Substitutions in a minibinder against Acinetobacter TonB

We begin with an 89-residue minibinder, modelled with three of its strands and their neighbouring loops lying against a patch of helix and loop on its target, the TonB protein of Acinetobacter.

The target sequence was: MQKQTAETTQKSTQQNTSVPEEKFDVSNYKPANKAPPKYPEQALDRRLEGDCTIAYTVNAQGRVENPKAQGDCHPLFVRPALQAAKQFQYQPRKVNGQAVAVQNVKNTFQFRLAGAS

The starting design was: MEKYEFEIEANGKKYRIYVFRDKDLPNILEVYVPSKNKAYLLQLNEDGSLDEVYIDKYDFDMELFRSFLKKLGIPVDEKKLKLFEKKLQ

Backbone model:
């Protein structure tokens, strides 16, 4: 497979691609410390379970910015999921030695009750 | 957690509402209507407009919803309001 780009000036454009650029796979970008969310007491009392996906930016310091709930999430789980996501710490992504922010990072929190006791 | 109390009108009735805000989650407001035992969790955009609403019950009262959004100064686009009404009925 050829890695040539559509460039008009070959001498100033390195065909280098001496190493193909692998895209960063944000779906594999995981926090170094995954503390679980607090299970809200009202959800325990009602035996509610569910998932809550939180999307955010991880900044150049590895911290979570602008967390937002996405998709269906029971209202009792939104706040604890946001709070848990906000506490995540990531190893900063580096591109050419420079720390960069990572957009559209997501984590799905699963609120599950223990099985039969 | 900060708690605020307001009185609003909707459906020809007066409602007491409580609004809860956590300084650590500035884009989230929870609105509780004790007379209906109903809570609305509002997720806001960075500009303060409404992004999404999460509610525990299906009985969505649009006039009440509009009234407390107006009281709180939260702008929302009419197309988005129609989508919420459709989704939550």
């Amino acid at each position: 497979m050829q890695k040539q780009t559509a460039e008009t000036t070959q001498k100033s454009t390195q065909q280098n691609t001496s190493v193909p650029e692998e895209k960063f796979d944000v779906s594999n970008y995981k926090p170094a410390n995954k503390a679980p969310p607090k299970y809200p007491e009202q959800a325990l009392d009602r035996r509610l379970e569910g998932d809550c996906t939180i999307a955010y930016t991880v900044n150049a310091q590895g911290r979570v910015e602008n967390p937002k709930a996405q998709g269906d999430c029971h209202p009792l789980f939104v706040r604890p999921a946001l709070q848990a996501a906000k506490q995540f710490q990531y190893q900063p992504r580096k591109v050419n030695g420079q720390a960069v922010a990572v957009q559209n990072v997501k984590n799905t929190f699963q609120f599950r009750l223990a099985g039969a006791s | 957690m900060e708690k605020y109390e307001f009185e609003i009108e909707a459906n020809g009735k007066k409602y007491r509402i409580y609004v809860f805000r956590d300084k650590d989650l500035p884009n989230i407001l929870e609105v509780y209507v004790p007379s209906k035992n109903k809570a609305y969790l509002l997720q806001l955009n960075e500009d303060g407009s409404l992004d999404e609403v999460y509610i525990d019950k299906y009985d969505f009262d649009m006039e009440l919803f509009r009234s407390f959004l107006k009281k709180l100064g939260i702008p929302v686009d009419e197309k988005k309001l129609k989508l919420f009404e459709k989704k939550l009925q």

Every structure here, and every gain or loss in binding, came from computation and was not checked by experiment.

In the middle of the interface, the binder's I28 and L25 rested on TonB's L82, and its L41 on TonB's V78. Binder Y54 lay across target A69, C73, P75 and V78, with a hydrogen bond to the backbone of G71. Polar contacts surrounded this patch. Among them, binder Q43 hydrogen-bonded to the backbone of target A69, and binder D51 and D56 formed salt bridges with target K68 and R46. Each mutant was built on the best design so far, which I'll call the working design, and compared with it.

The first mutant changed E to D at position 46, a loop residue that hydrogen-bonded to TonB's N66. The substitution was predicted to be neutral and was not kept. The shorter acid held that bond and added a salt bridge to target K68, but elsewhere binder M1 lost target R79, and binder D22 and L25 lost target Q83. The gain and the losses may have cancelled.

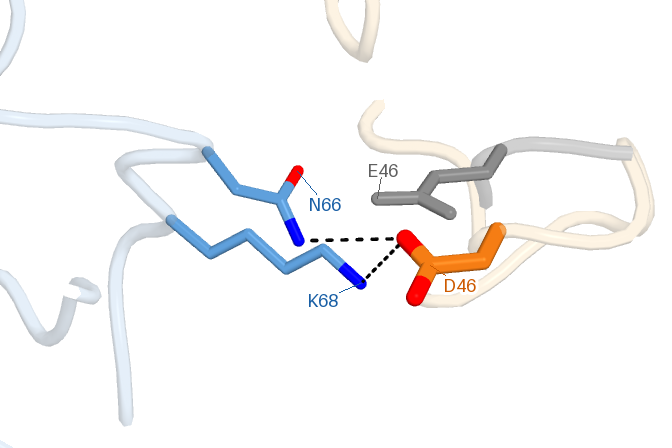
E to D at position 46, with the old side chain in gray, the new one in orange, and target N66 and K68 in blue. The close-ups each come from a single predicted structure, whose polar contacts are dashed; the text counts only contacts that most of the models share.

The same glutamate, with its bond to target N66, was then changed another way, E to S at position 46. This ranked about level with the starting design, which stayed in place. Serine made no lasting contact with TonB, so the bond to N66 was probably worth little.

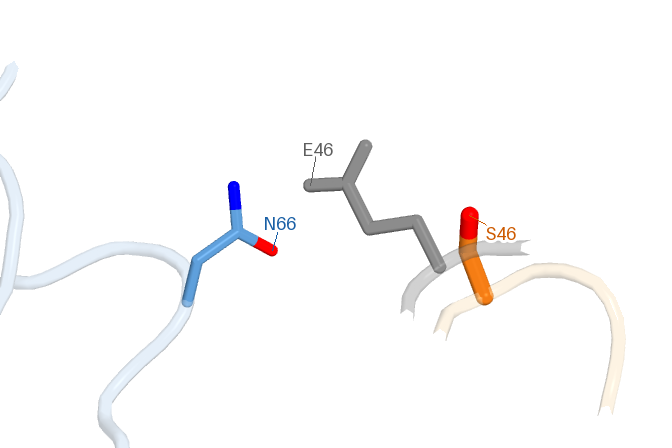
E to S at position 46, beside target N66.

Next came M to Y at position 1, where the methionine leaned against TonB's R79. Predicted binding hardly moved, and the methionine stayed. Tyrosine leaned on the same arginine and found no other partner, which suggests that the ring offered nothing extra at this end of the chain.

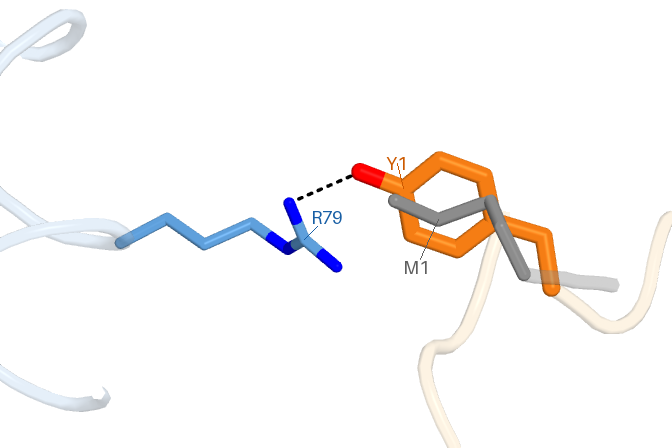
M to Y at position 1, beside target R79.

The following mutant changed I to T at position 55, a loop residue that only grazed TonB's P75. It was a better predicted binder and became the working design. Threonine also only grazed P75, while binder M1 lost target R79, and binder D22 and L25 lost their contacts with target Q83. The contacts do not explain this improvement.

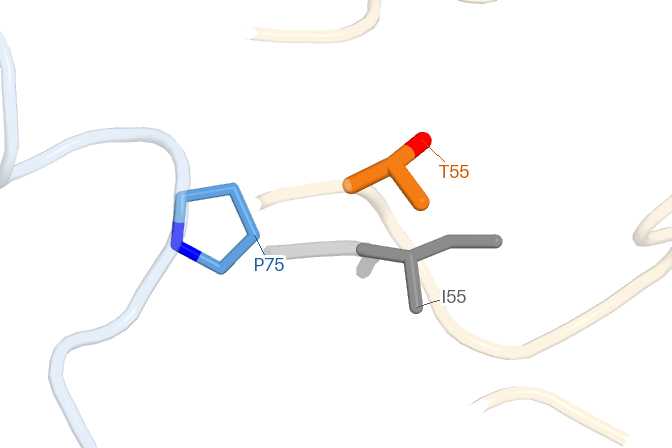
I to T at position 55, near target P75.

In another loop, binder N45 hydrogen-bonded to TonB's K68, and the substitution was N to G at position 45. It ranked worse and was dropped. Glycine, with no side chain to make the bond, was left just brushing the lysine. The lost bond is one likely cause, and glycine may also have loosened the loop.

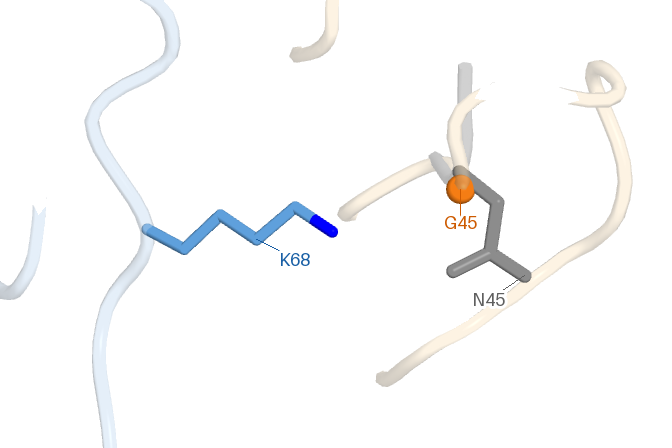
N to G at position 45, beside target K68.

Then came D to T at position 22, where the aspartate now made only glancing contact with TonB's R79 and Q83. This was predicted to be strongly deleterious, and D22 was retained. The threonine hydrogen-bonded to target R79 and binder D24 gained a bond to target Q83, while binder N27 lost its bond to the backbone of target P67. Notice that new hydrogen bonds did not guarantee a gain. Removing a negative charge near the arginine may have cost more than they returned.

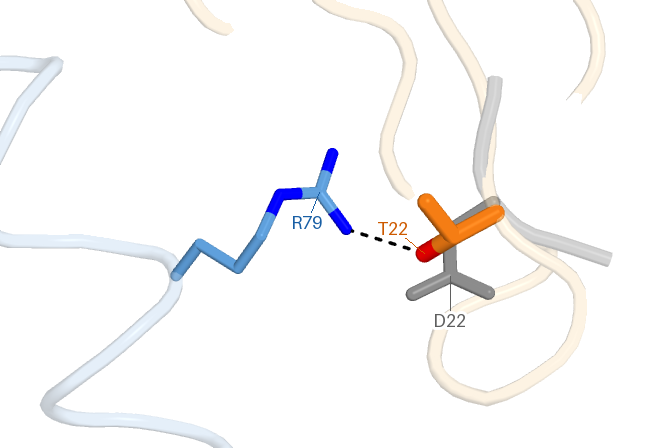
D to T at position 22, near target R79, with the old binder laid onto the new pose.

The next substitution was D to E at position 56. In the working design's model, this aspartate had lost its original partners and lay just within reach of TonB's P75. The mutant ranked better, and E56 was carried forward with T55. Glutamate formed a salt bridge with target R46. It has the same charge as aspartate and is one carbon longer, so it probably reached the arginine more easily.

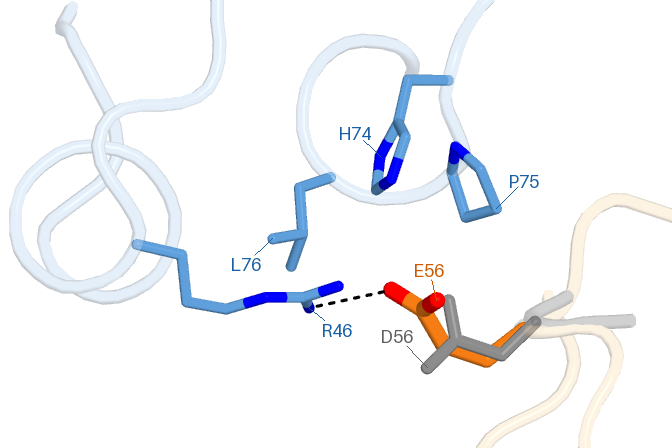
D to E at position 56, with target R46, H74, P75 and L76.

On the fourth strand, binder Q43 lay against TonB's K68 and hydrogen-bonded to the backbone of A69. Changing Q to V at position 43 gave a far poorer predicted binder, which was set aside. The mutant could not be placed reliably on the target, so there were no new contacts to interpret. Valine is short and its side chain cannot hydrogen-bond, so it plausibly gave up both of glutamine's roles.

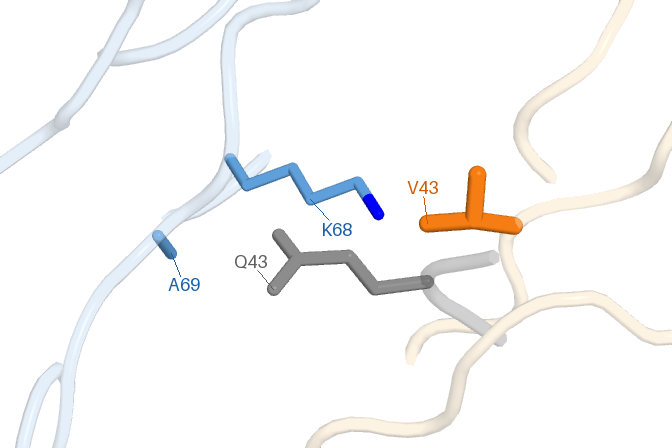
Q to V at position 43, with target K68 and A69.

On the third strand, the substitution was I to R at position 28, where the isoleucine sat against TonB's L82. It ranked far worse and was discarded. Here too, no trustworthy model of the complex emerged. A reasonable inference is that a long, charged side chain was a poor partner for leucine, particularly with the target's positive R79 nearby.

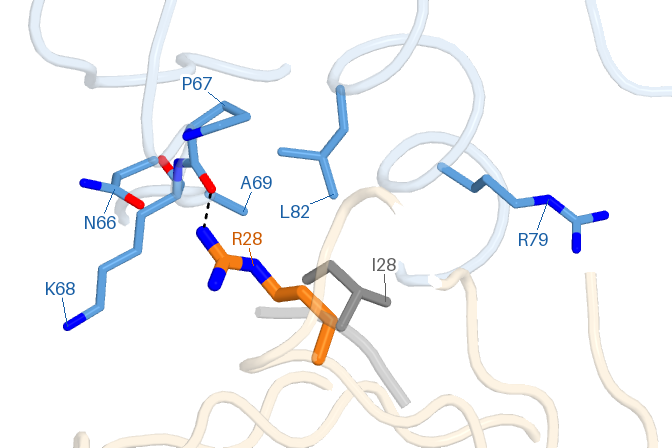
I to R at position 28, with target residues including K68, R79 and L82.

Another mutant changed Q to L at position 43, again replacing the glutamine that touched target K68 and bonded to the backbone of A69. It was predicted to be deleterious, though less so than valine, and Q43 remained. Leucine kept the contact with K68 but lacked the hydrogen bond. Other contacts shifted too: the binder gained some with target Q83 and H74, while its N27 lost target P67 and its Y54 lost target P75. Taken together, valine and leucine suggest that reach helped at this position, but that the amide's bond to the backbone mattered as well.

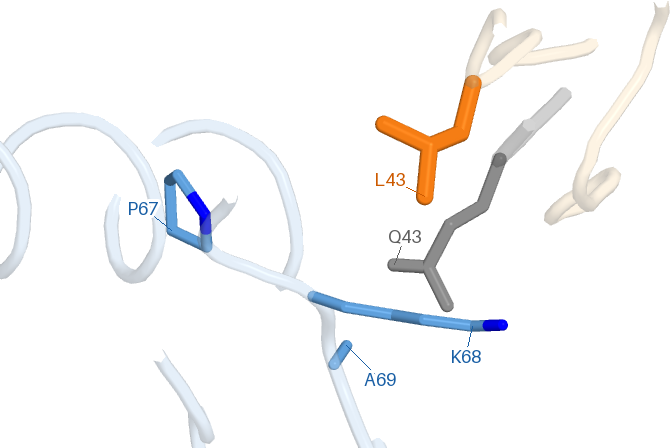
Q to L at position 43, with target P67, K68 and A69.

Two substitutions then came together, I to L at position 28 and Y to F at position 54. The isoleucine touched TonB's L82, and the tyrosine covered its A69, C73, P75 and V78, by now without the hydrogen bond to G71. The pair was predicted to be beneficial, and both entered the working design. L28 reached target V78 as well as L82, and F54 kept the ring's contacts while adding target Q70 and G71. Binder L41 also met target P75, binder D24 gained a backbone hydrogen bond with target K86, and binder N27 switched its bond from target P67 to N66. The nonpolar surfaces seem to have fitted more closely, although neither substitution can take the credit alone.

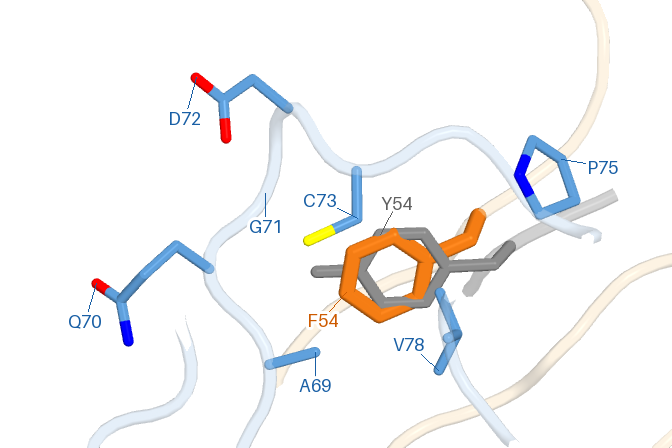
Y to F at position 54, with target residues including A69, G71, C73, P75 and V78.

The next pair was D to S at position 22 and F to L at position 54. The aspartate lightly touched TonB's R79 and Q83, while the phenylalanine spread over the target's loop from A69 to C73 and onto P75 and V78. This mutant was a poorer predicted binder, and neither substitution was kept. L54 touched only target G71 and V78. S22 hydrogen-bonded to target R79, as threonine had, while binder D24 gained a bond to target Q83 and binder N27 lost its bond to target N66. The missing ring, the missing charge or both could have been responsible.

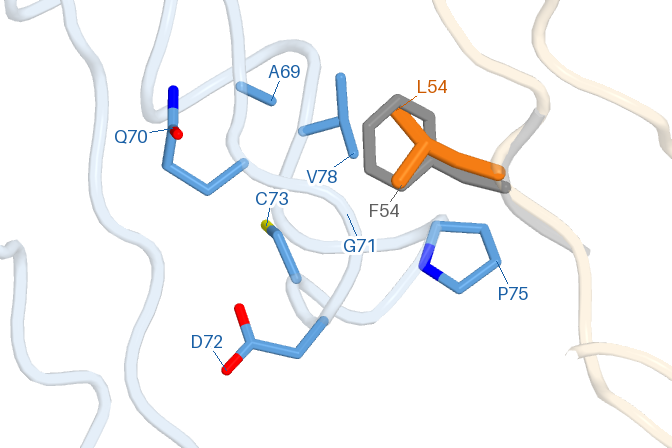
F to L at position 54, with target residues including A69, G71, C73, P75 and V78.

Two neighbours on the fourth strand changed next, A to L at position 39 and L to V at position 41. The alanine had no consistent contact with TonB, and the leucine rested on its P75 and V78. The mutant ranked better and became the working design. L39 now reached P75, and the smaller V41 still touched both P75 and V78. Binder M1 and L25 gained contact with target R79 and binder D22 bonded to target Q83, though binder N27 lost its bond to target N66. Moving bulk along the strand may have let the sheet settle against the target's helix, but the two substitutions were not separated here.

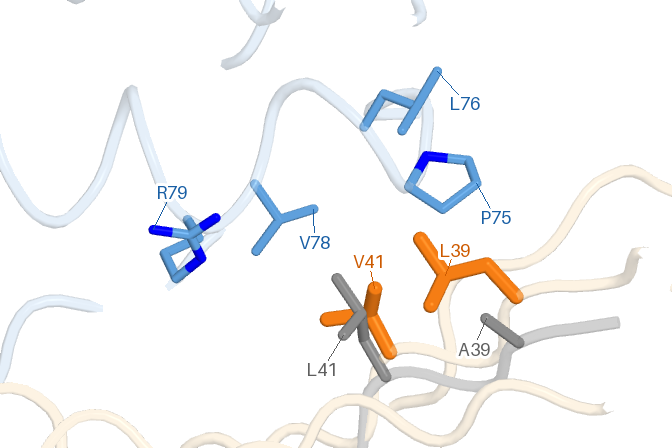
A to L at position 39 and L to V at position 41, with target P75, L76, V78 and R79.

Binder E30 now lay along TonB's R79 and formed a salt bridge with it. Changing E to Q at position 30 was predicted to be neutral, so the glutamate stayed. Glutamine scarcely reached the arginine, but binder D22 formed a salt bridge with it instead. One acid apparently covered for the other.

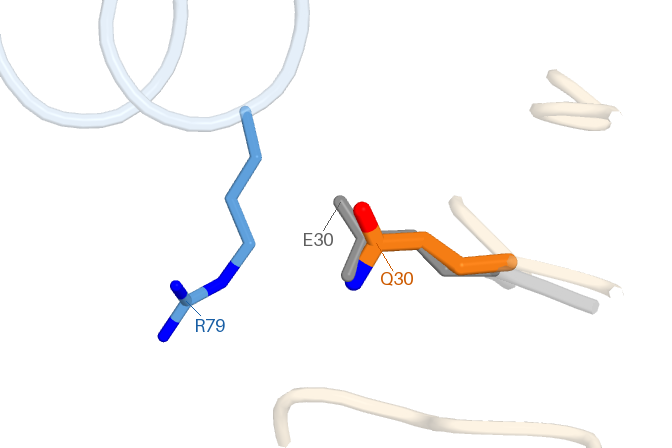
E to Q at position 30, beside target R79.

Another mutant combined V to L at position 41 with F to E at position 54. The valine touched TonB's P75 and V78, and the phenylalanine touched those along with A69 and C73. It ranked far worse and was rejected. L41 kept valine's partners, but E54 held only P75 and V78. Binder L25, L28 and L39 lost contact with target R79, V78 and P75, respectively, although binder D22 gained a salt bridge to target R79 and binder Q43 settled against target A69. A charge on this nonpolar patch was probably costly, but the larger L41 beside L39 may also have contributed.

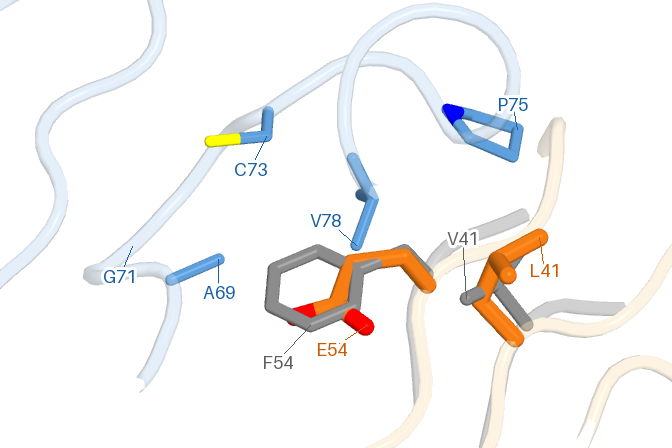
V to L at position 41 and F to E at position 54, with target A69, G71, C73, P75 and V78.

Then came E to M at position 46, where the glutamate by now only skimmed TonB's N66. The mutant ranked about the same, leaving the working design unchanged. Methionine found no stable partner on the target. Like aspartate and serine before it, it suggested that this position contributed little.

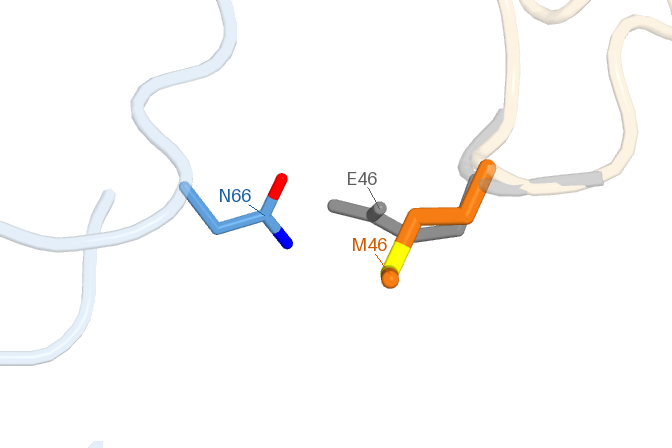
E to M at position 46, near target N66.

The best design overall was therefore the one that took up L39 and V41, having already acquired T55, E56, L28 and F54. It was a far better predicted binder than the starting design, and its interface was modelled with confidence.

Its sequence was: MEKYEFEIEANGKKYRIYVFRDKDLPNLLEVYVPSKNKLYVLQLNEDGSLDEVFTEKYDFDMELFRSFLKKLGIPVDEKKLKLFEKKLQ

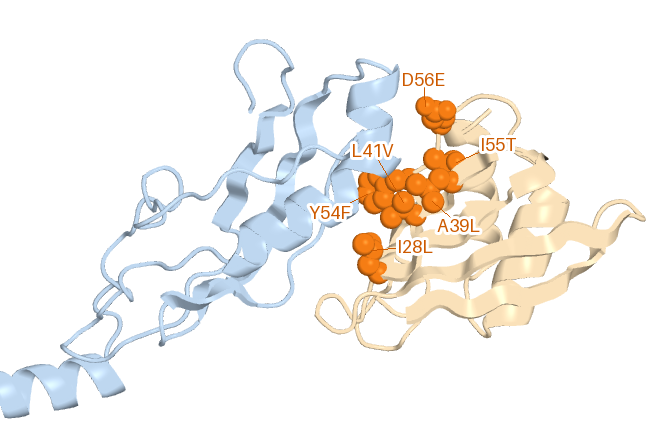
The whole final complex, with the target in pale blue, the binder in pale orange, and the side chains that differ from the start as orange spheres.

So what does this target want from a binder? The predictions favored a close nonpolar fit over TonB's P75, V78 and L82. In the binder, that meant an aromatic ring at position 54, reaching across to target A69 and C73, supported by aliphatic side chains at 28, 39 and 41. The best combination tried was F54, L28, L39 and V41.

Around that core, they favored glutamine at binder position 43 to bond with the backbone of target A69, and glutamate at 56 to reach target R46. They also favored negative charge near target R79, with binder D22 harder to replace than E30, and threonine over isoleucine at 55, for reasons the contacts left open. Binder positions 1 and 46 tolerated what was tried without gaining from it. The predictions argued against a nonpolar side chain at 43, glycine at 45, threonine at 22 and arginine at 28, and, on the evidence of double mutants only, against trading the ring at 54 for leucine or an acid.